User: I have a 63-residue minibinder against the abasic site processing protein. How does it sit on its target?

Target: MEEVDFAPGDDLRPQSMQPIIYTNEAGERQIKMMRWGFKFPDRLLFNARSEGIAQANFWKDAFLTGRGIAPGDAIFEWKKMPEGQKKPKYEITIPGQEPFGMAAVWKLWKNPKTGEREHTFAILTGDPNELVASIHDRMTTFVQPPDYEEYLAGSERLPTHLLRIMPAEEMKVTLVENTPITNTQVGLFDSQ

Starting design: MTFEEYMEKIELMLTGNSPEELKKIRKMYKKLYEGDPELFKRNYFIFKVFFVELAGMDEKLFN

Predicted complex (target, then binder):
Amino acid sequence: MEEVDFAPGDDLRPQSMQPIIYTNEAGERQIKMMRWGFKFPDRLLFNARSEGIAQANFWKDAFLTGRGIAPGDAIFEWKKMPEGQKKPKYEITIPGQEPFGMAAVWKLWKNPKTGEREHTFAILTGDPNELVASIHDRMTTFVQPPDYEEYLAGSERLPTHLLRIMPAEEMKVTLVENTPITNTQVGLFDSQ
Amino acid sequence: MTFEEYMEKIELMLTGNSPEELKKIRKMYKKLYEGDPELFKRNYFIFKVFFVELAGMDEKLFN
């Protein structure tokens, strides 16, 4: 299987390395490039559903002690279309929040190419607001700046209340003209 | 700004990565920069703001 590289542009690509803010064991806020997506033999898992995270054995411990924040100023997503139809590409932004912080969870995971364990992350998702719902049936969740310290700290309780589904009126969706989809490009929300 | 100037600043921000990891990241980022240099200038501004304002890093590292 050919490795998925981060394509030119600001699109996130599964298996790319992205900067993640986290808190280390000494309680210090750090930034580390982590790999996006957990590769399994039959799938790539790069998003985690927030709604059932307490019952998701794969994610629960990471949400307790491996929380991270992925910075961005835009999210790109291809609208899911009936088979054979061209998928339009959309840019999603939060006016007045540049950058925004996307909620993430990380843990060590075995890189299938090297056999070594590396920091690997997934983006936490939820049900979309009415604006994003016109594009996809999932959207990323965000952490607001006043909540960063609590969100990044380890805890015994699952702090799902810190995960925000941004209201539609605070977001903007723009069609990205004439960008054909390629076999290697996937949208941020396509996992799950 | 040039790719070299961009990466010099970014590598100071990546406090959780080892020098060996930074070499691999630089190689990956060079490919991306060659594809869309203006995106990287925009991303530098965002990372600077995010690292300084939200991660608490010293702003003077980026001047």

Expert: The binder's loop from L14 to N17 hydrogen-bonds along target strand residues Q30 to M33. From helix 2, E21 forms a salt bridge with target K32, while I25 and Y29 rest on target M33. Helix 3 covers a largely hydrophobic surface that includes target P19, I21, P71, P99 and Y148. All structures and outcomes here are computed predictions, with no experimental measurement behind them.

User: What does D36N+N43T do?

Expert: Binder D36 has no stable contact, and N43 only grazes target D10. The candidate ties with the start by the score. The pose shifts and neither new residue holds a contact, so these side chains seem to contribute little.

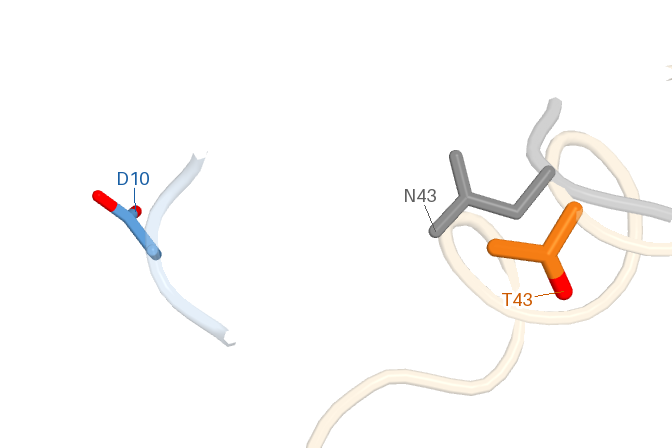
N43T near target D10, with the old side chain gray, the new one orange and the target blue. Dashes in these pictures mark polar contacts in a single prediction; the text counts only contacts that most of the models share.

User: And F50S?

Expert: Binder F50, on helix 3, lies against target I21, I69, P71, P99 and Y148. The swap is a large predicted loss. No reliable pose emerges, probably because a small polar serine cannot fill the hydrophobic site the ring occupies.

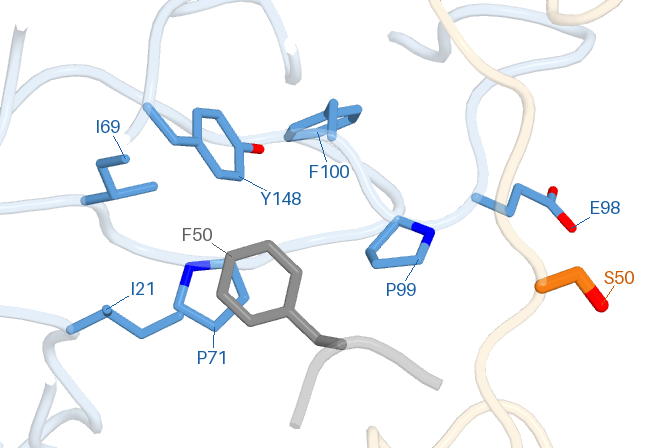
F50S laid onto the earlier design's pose, among target I21, I69, P71, P99 and Y148.

User: How about D36N+L39E?

Expert: Binder D36 is a loop residue without a steady partner, and L39 on helix 3 brushes target D10. The result is about level. E39 puts a negative charge near D10, while binder K24 gains a salt bridge to target E116, so the effects may offset each other.

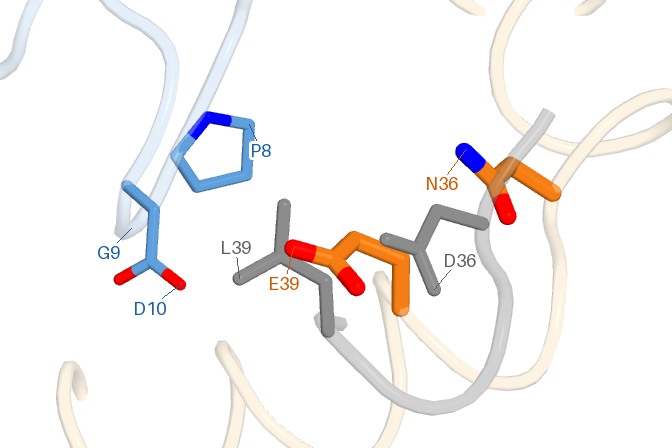
L39E+D36N, shown with target P8, G9 and D10.

User: What happens with N17Q+M28K?

Expert: Binder N17 touches target K32 and hydrogen-bonds to the M33 backbone, while M28 on helix 2 has no lasting contact. The prediction is essentially unchanged. In a shifted pose, Q17 keeps both interactions and leans on M33, and K28 pairs with target D5. The added contacts bring no evident benefit.

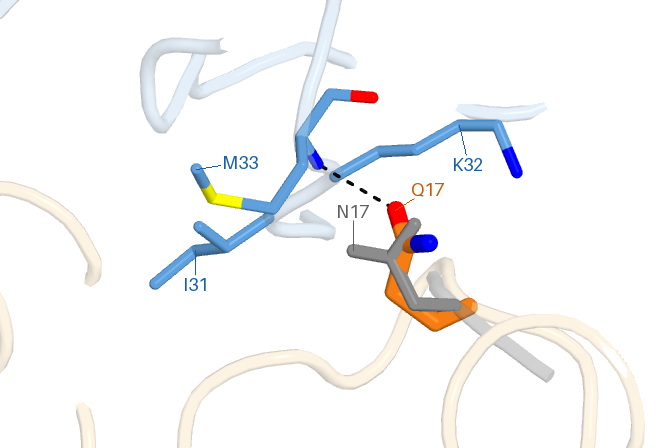
N17Q beside target I31, K32 and M33.

User: And N17Y+M28V?

Expert: These replace the same binder residues, N17 against target K32 and M33, and the unengaged M28. This candidate is far inferior by the score and has no dependable pose. Tyrosine may be unable to make the backbone hydrogen bond that both amides supply, or valine may weaken helix 2.

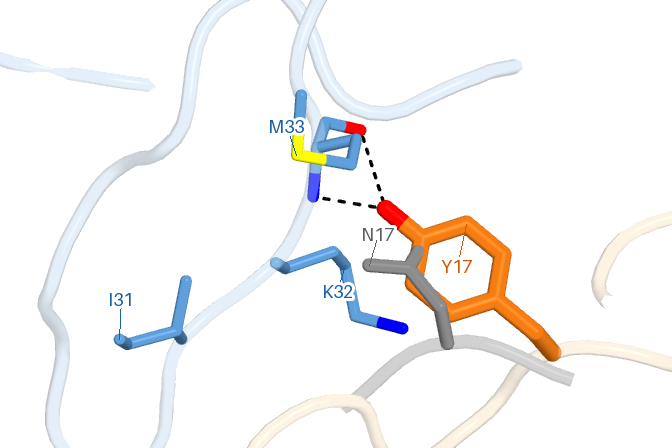
N17Y with target I31, K32 and M33.

User: What about F51A?

Expert: Binder F51, on helix 3, presses against target I31. The swap brings a large predicted gain, and this becomes the working design. A51 hardly reaches I31, but binder L14 now meets that residue, and binder I46 meets target P71. The ring may have been keeping its neighbors from settling.

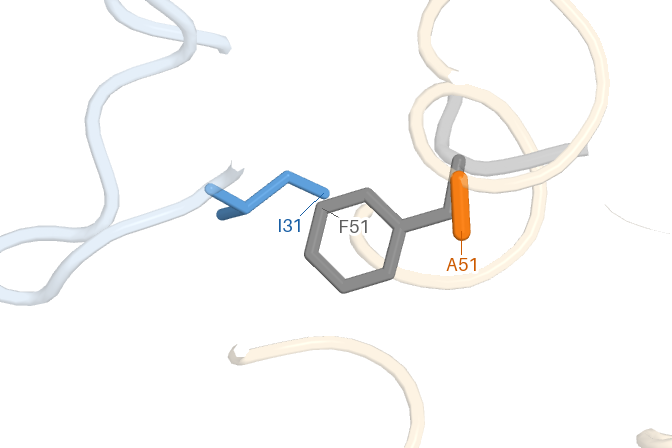
F51A next to target I31.

User: What does A55L do on that background?

Expert: Binder A55, on helix 3, just skims target R29. The candidate is far superior by the score, so the working design now carries F51A+A55L. L55 lies along target R29, Q30 and I31, and binder F47 also reaches I31. Leucine likely fills space over the strand that alanine leaves empty.

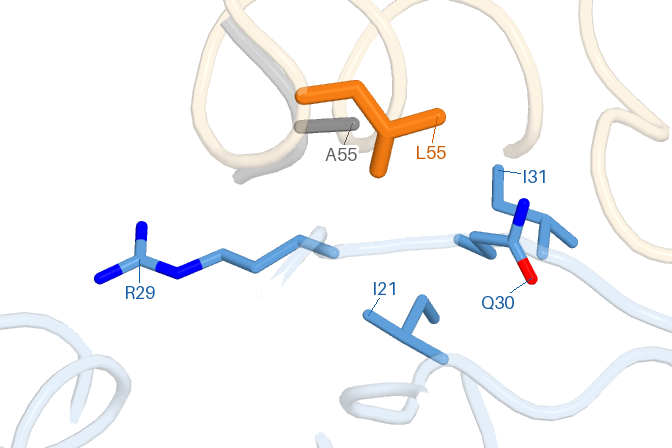
A55L among target I21, R29, Q30 and I31.

User: How does E21G+L54F fare?

Expert: Binder E21 pairs with target K32. Binder L54 contacts target I21 and Y148, and its backbone hydrogen-bonds to R29. Together the swaps give a large predicted loss. F54 keeps those contacts and adds packing with target R29 and L152, but G21 holds nothing. The missing salt bridge, glycine's flexibility or the ring's bulk could each be responsible.

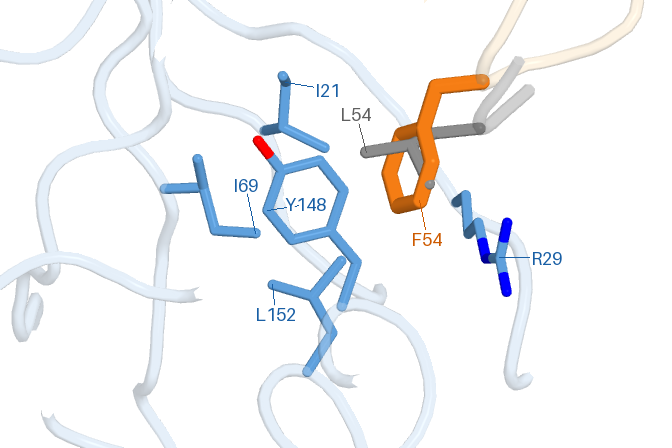
L54F among target I21, R29, Y148 and L152.

User: And V49F+L55F?

Expert: On helix 3, V49 rests on target P99, and L55 on target R29 through I31. By the score, the pair is far inferior. Both rings retain those contacts and F55 adds target I21, but the pose moves. Despite new packing elsewhere, binder T15 loses a hydrogen bond to the target I31 backbone. Extra bulk may displace the loop, though neither swap is isolated.

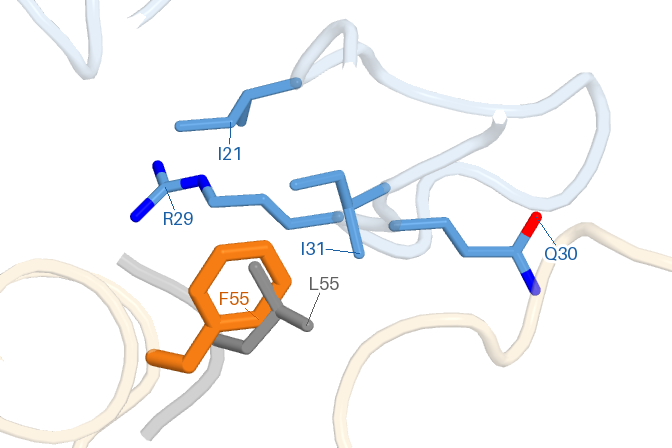
L55F with target I21, R29, Q30 and I31.

User: What comes of L32R?

Expert: Binder L32, on helix 2, touches target F6 in the starting design but has no steady partner in the working design. There is neither a predicted gain nor a loss. The pose shifts and R32 only brushes target M17, suggesting a tolerant position at the rim.

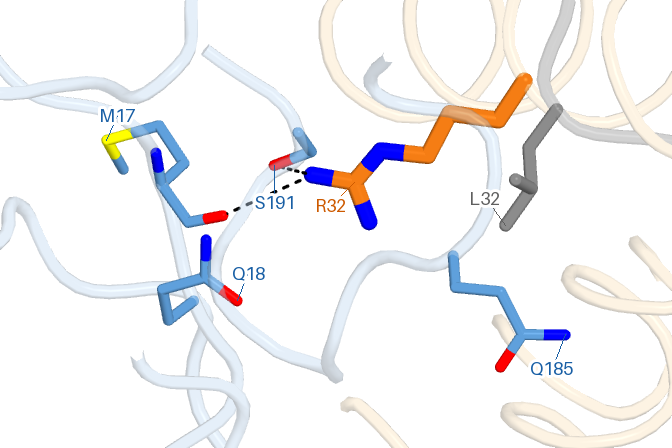
L32R shown with target M17 and Q18.

User: What about F45H?

Expert: Binder F45, on helix 3, lightly touches target E98 and P99. The candidate is inferior by the score. H45 touches them just as lightly, so the contacts do not explain the drop.

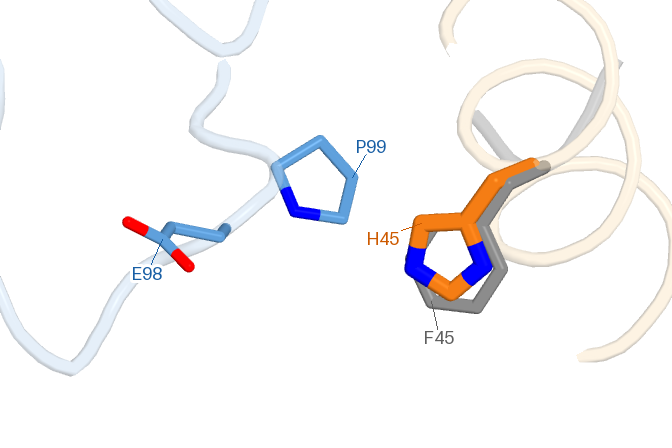
F45H near target E98 and P99.

User: And L55K?

Expert: Binder L55 covers target R29, Q30 and I31. A large predicted loss follows. K55 stays against R29 and Q30 and hydrogen-bonds to the R29 backbone, but it leaves I31. Losing that hydrophobic contact and placing a positive charge near an arginine are plausible costs.

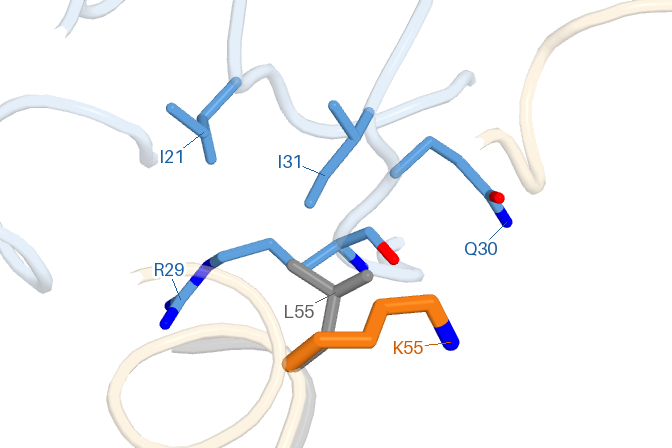
L55K among target I21, R29, Q30 and I31.

User: How does F47Y compare?

Expert: Binder F47, on helix 3, sits against target P19 and I31. Tyrosine is inferior by the score. It keeps P19 but trades I31 for target P71, while binder F40 picks up target P8. The added hydroxyl may suit this nonpolar site poorly.

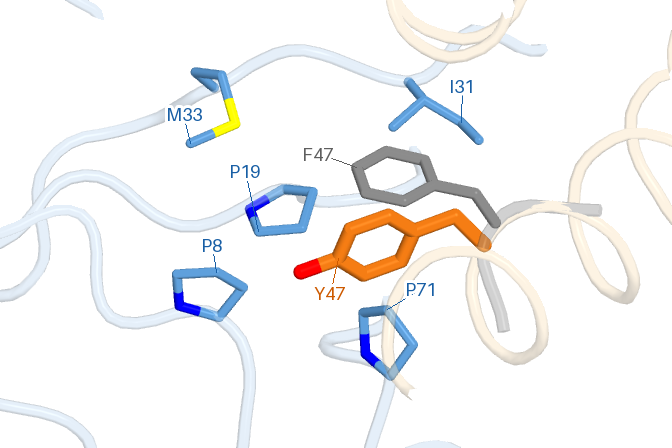
F47Y with target P8, P19, I31 and P71.

User: What does E21L do?

Expert: It replaces the binder's salt-bridge partner for target K32. The predicted loss is large. L21 contacts target M17 instead, and although binder N17 and R42 gain contacts, binder T15 loses hydrogen bonds to target Q30 and I31. The charge pair probably helps position the binder, which also fits the E21G+L54F result.

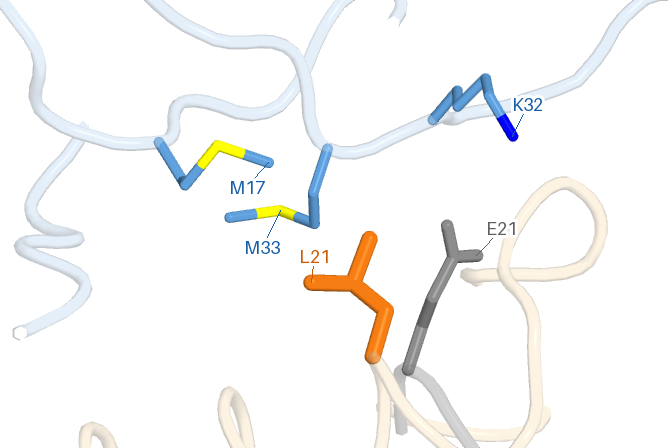
E21L near target M17, K32 and M33.

User: And N43K+F47L?

Expert: In the working design, N43 has no stable contact and F47 meets target P19 and I31. The pair is a predicted gain, and both swaps are carried forward. K43 grazes target Q18, L47 keeps the ring's partners, and binder M28 settles onto target M33. A compact hydrophobic residue may fit better at 47, but the credit cannot be assigned to either swap alone.

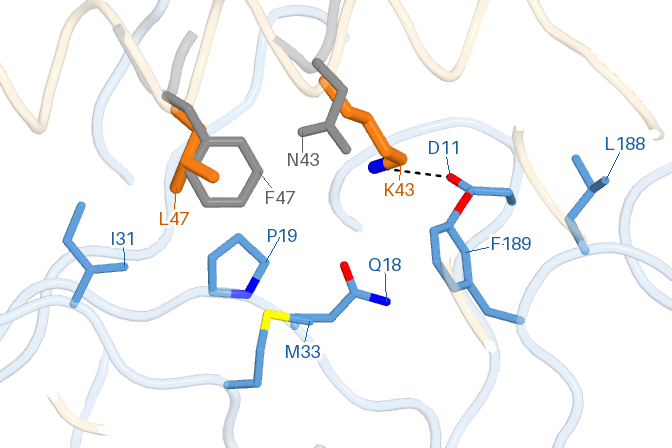
N43K+F47L among target Q18, P19, I31 and M33.

User: What happens with R42Q?

Expert: Binder R42, on helix 3, forms a salt bridge with target D73. The candidate comes out about even, so the working design keeps arginine. Q42 scarcely reaches D73, suggesting that this bridge is dispensable.

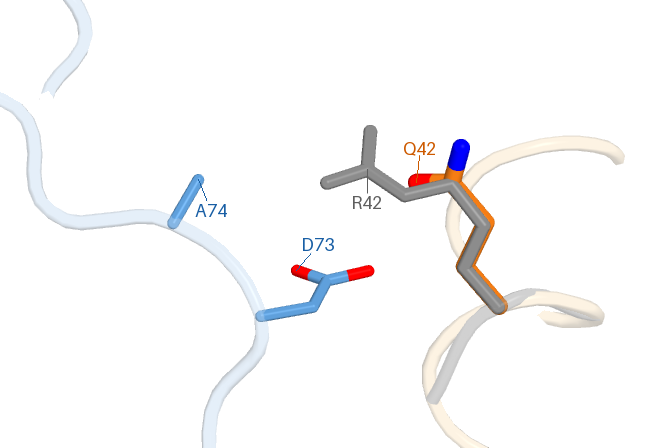
R42Q beside target D73 and A74.

User: Which design is best overall, and what does this target want?

Expert: The best carries N43K+F47L+F51A+A55L. It is far superior to the start by the score, with a confidently predicted interface.

Its sequence: MTFEEYMEKIELMLTGNSPEELKKIRKMYKKLYEGDPELFKRKYFILKVFAVELLGMDEKLFN

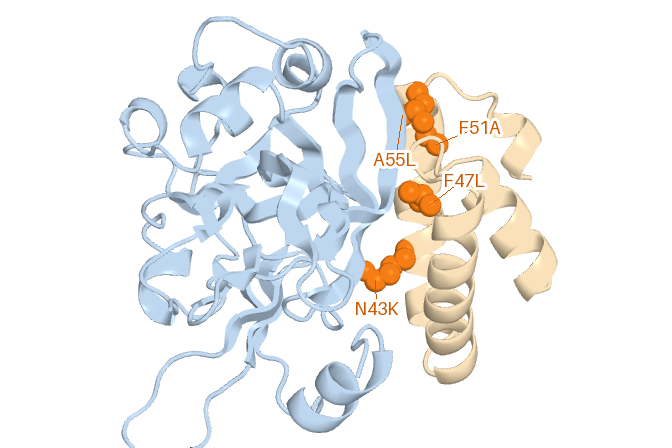
The whole final complex, with the target pale blue, the binder pale orange and side chains that differ from the start as orange spheres.

The predictions favor a binder loop at 14 to 17 that hydrogen-bonds along target Q30 to M33, with an amide side chain at 17, supported by glutamate at 21 facing target K32. On helix 3, they favor phenylalanine at 50 in the hydrophobic site around target P71 and Y148, a small residue at 51, and leucine at 55 reaching target I31. Binder position 47 appears to suit a nonpolar side chain, with leucine doing best alongside K43, and phenylalanine is preferred to histidine at 45.

They disfavor losing the acid at binder position 21, or introducing serine at 50, tyrosine at 47 or lysine at 55. Aromatic rings at 17, 49, 54 and 55 are also suspect, though each appears only in a paired swap. Binder positions 32, 36, 39, 42 and 43 look more forgiving.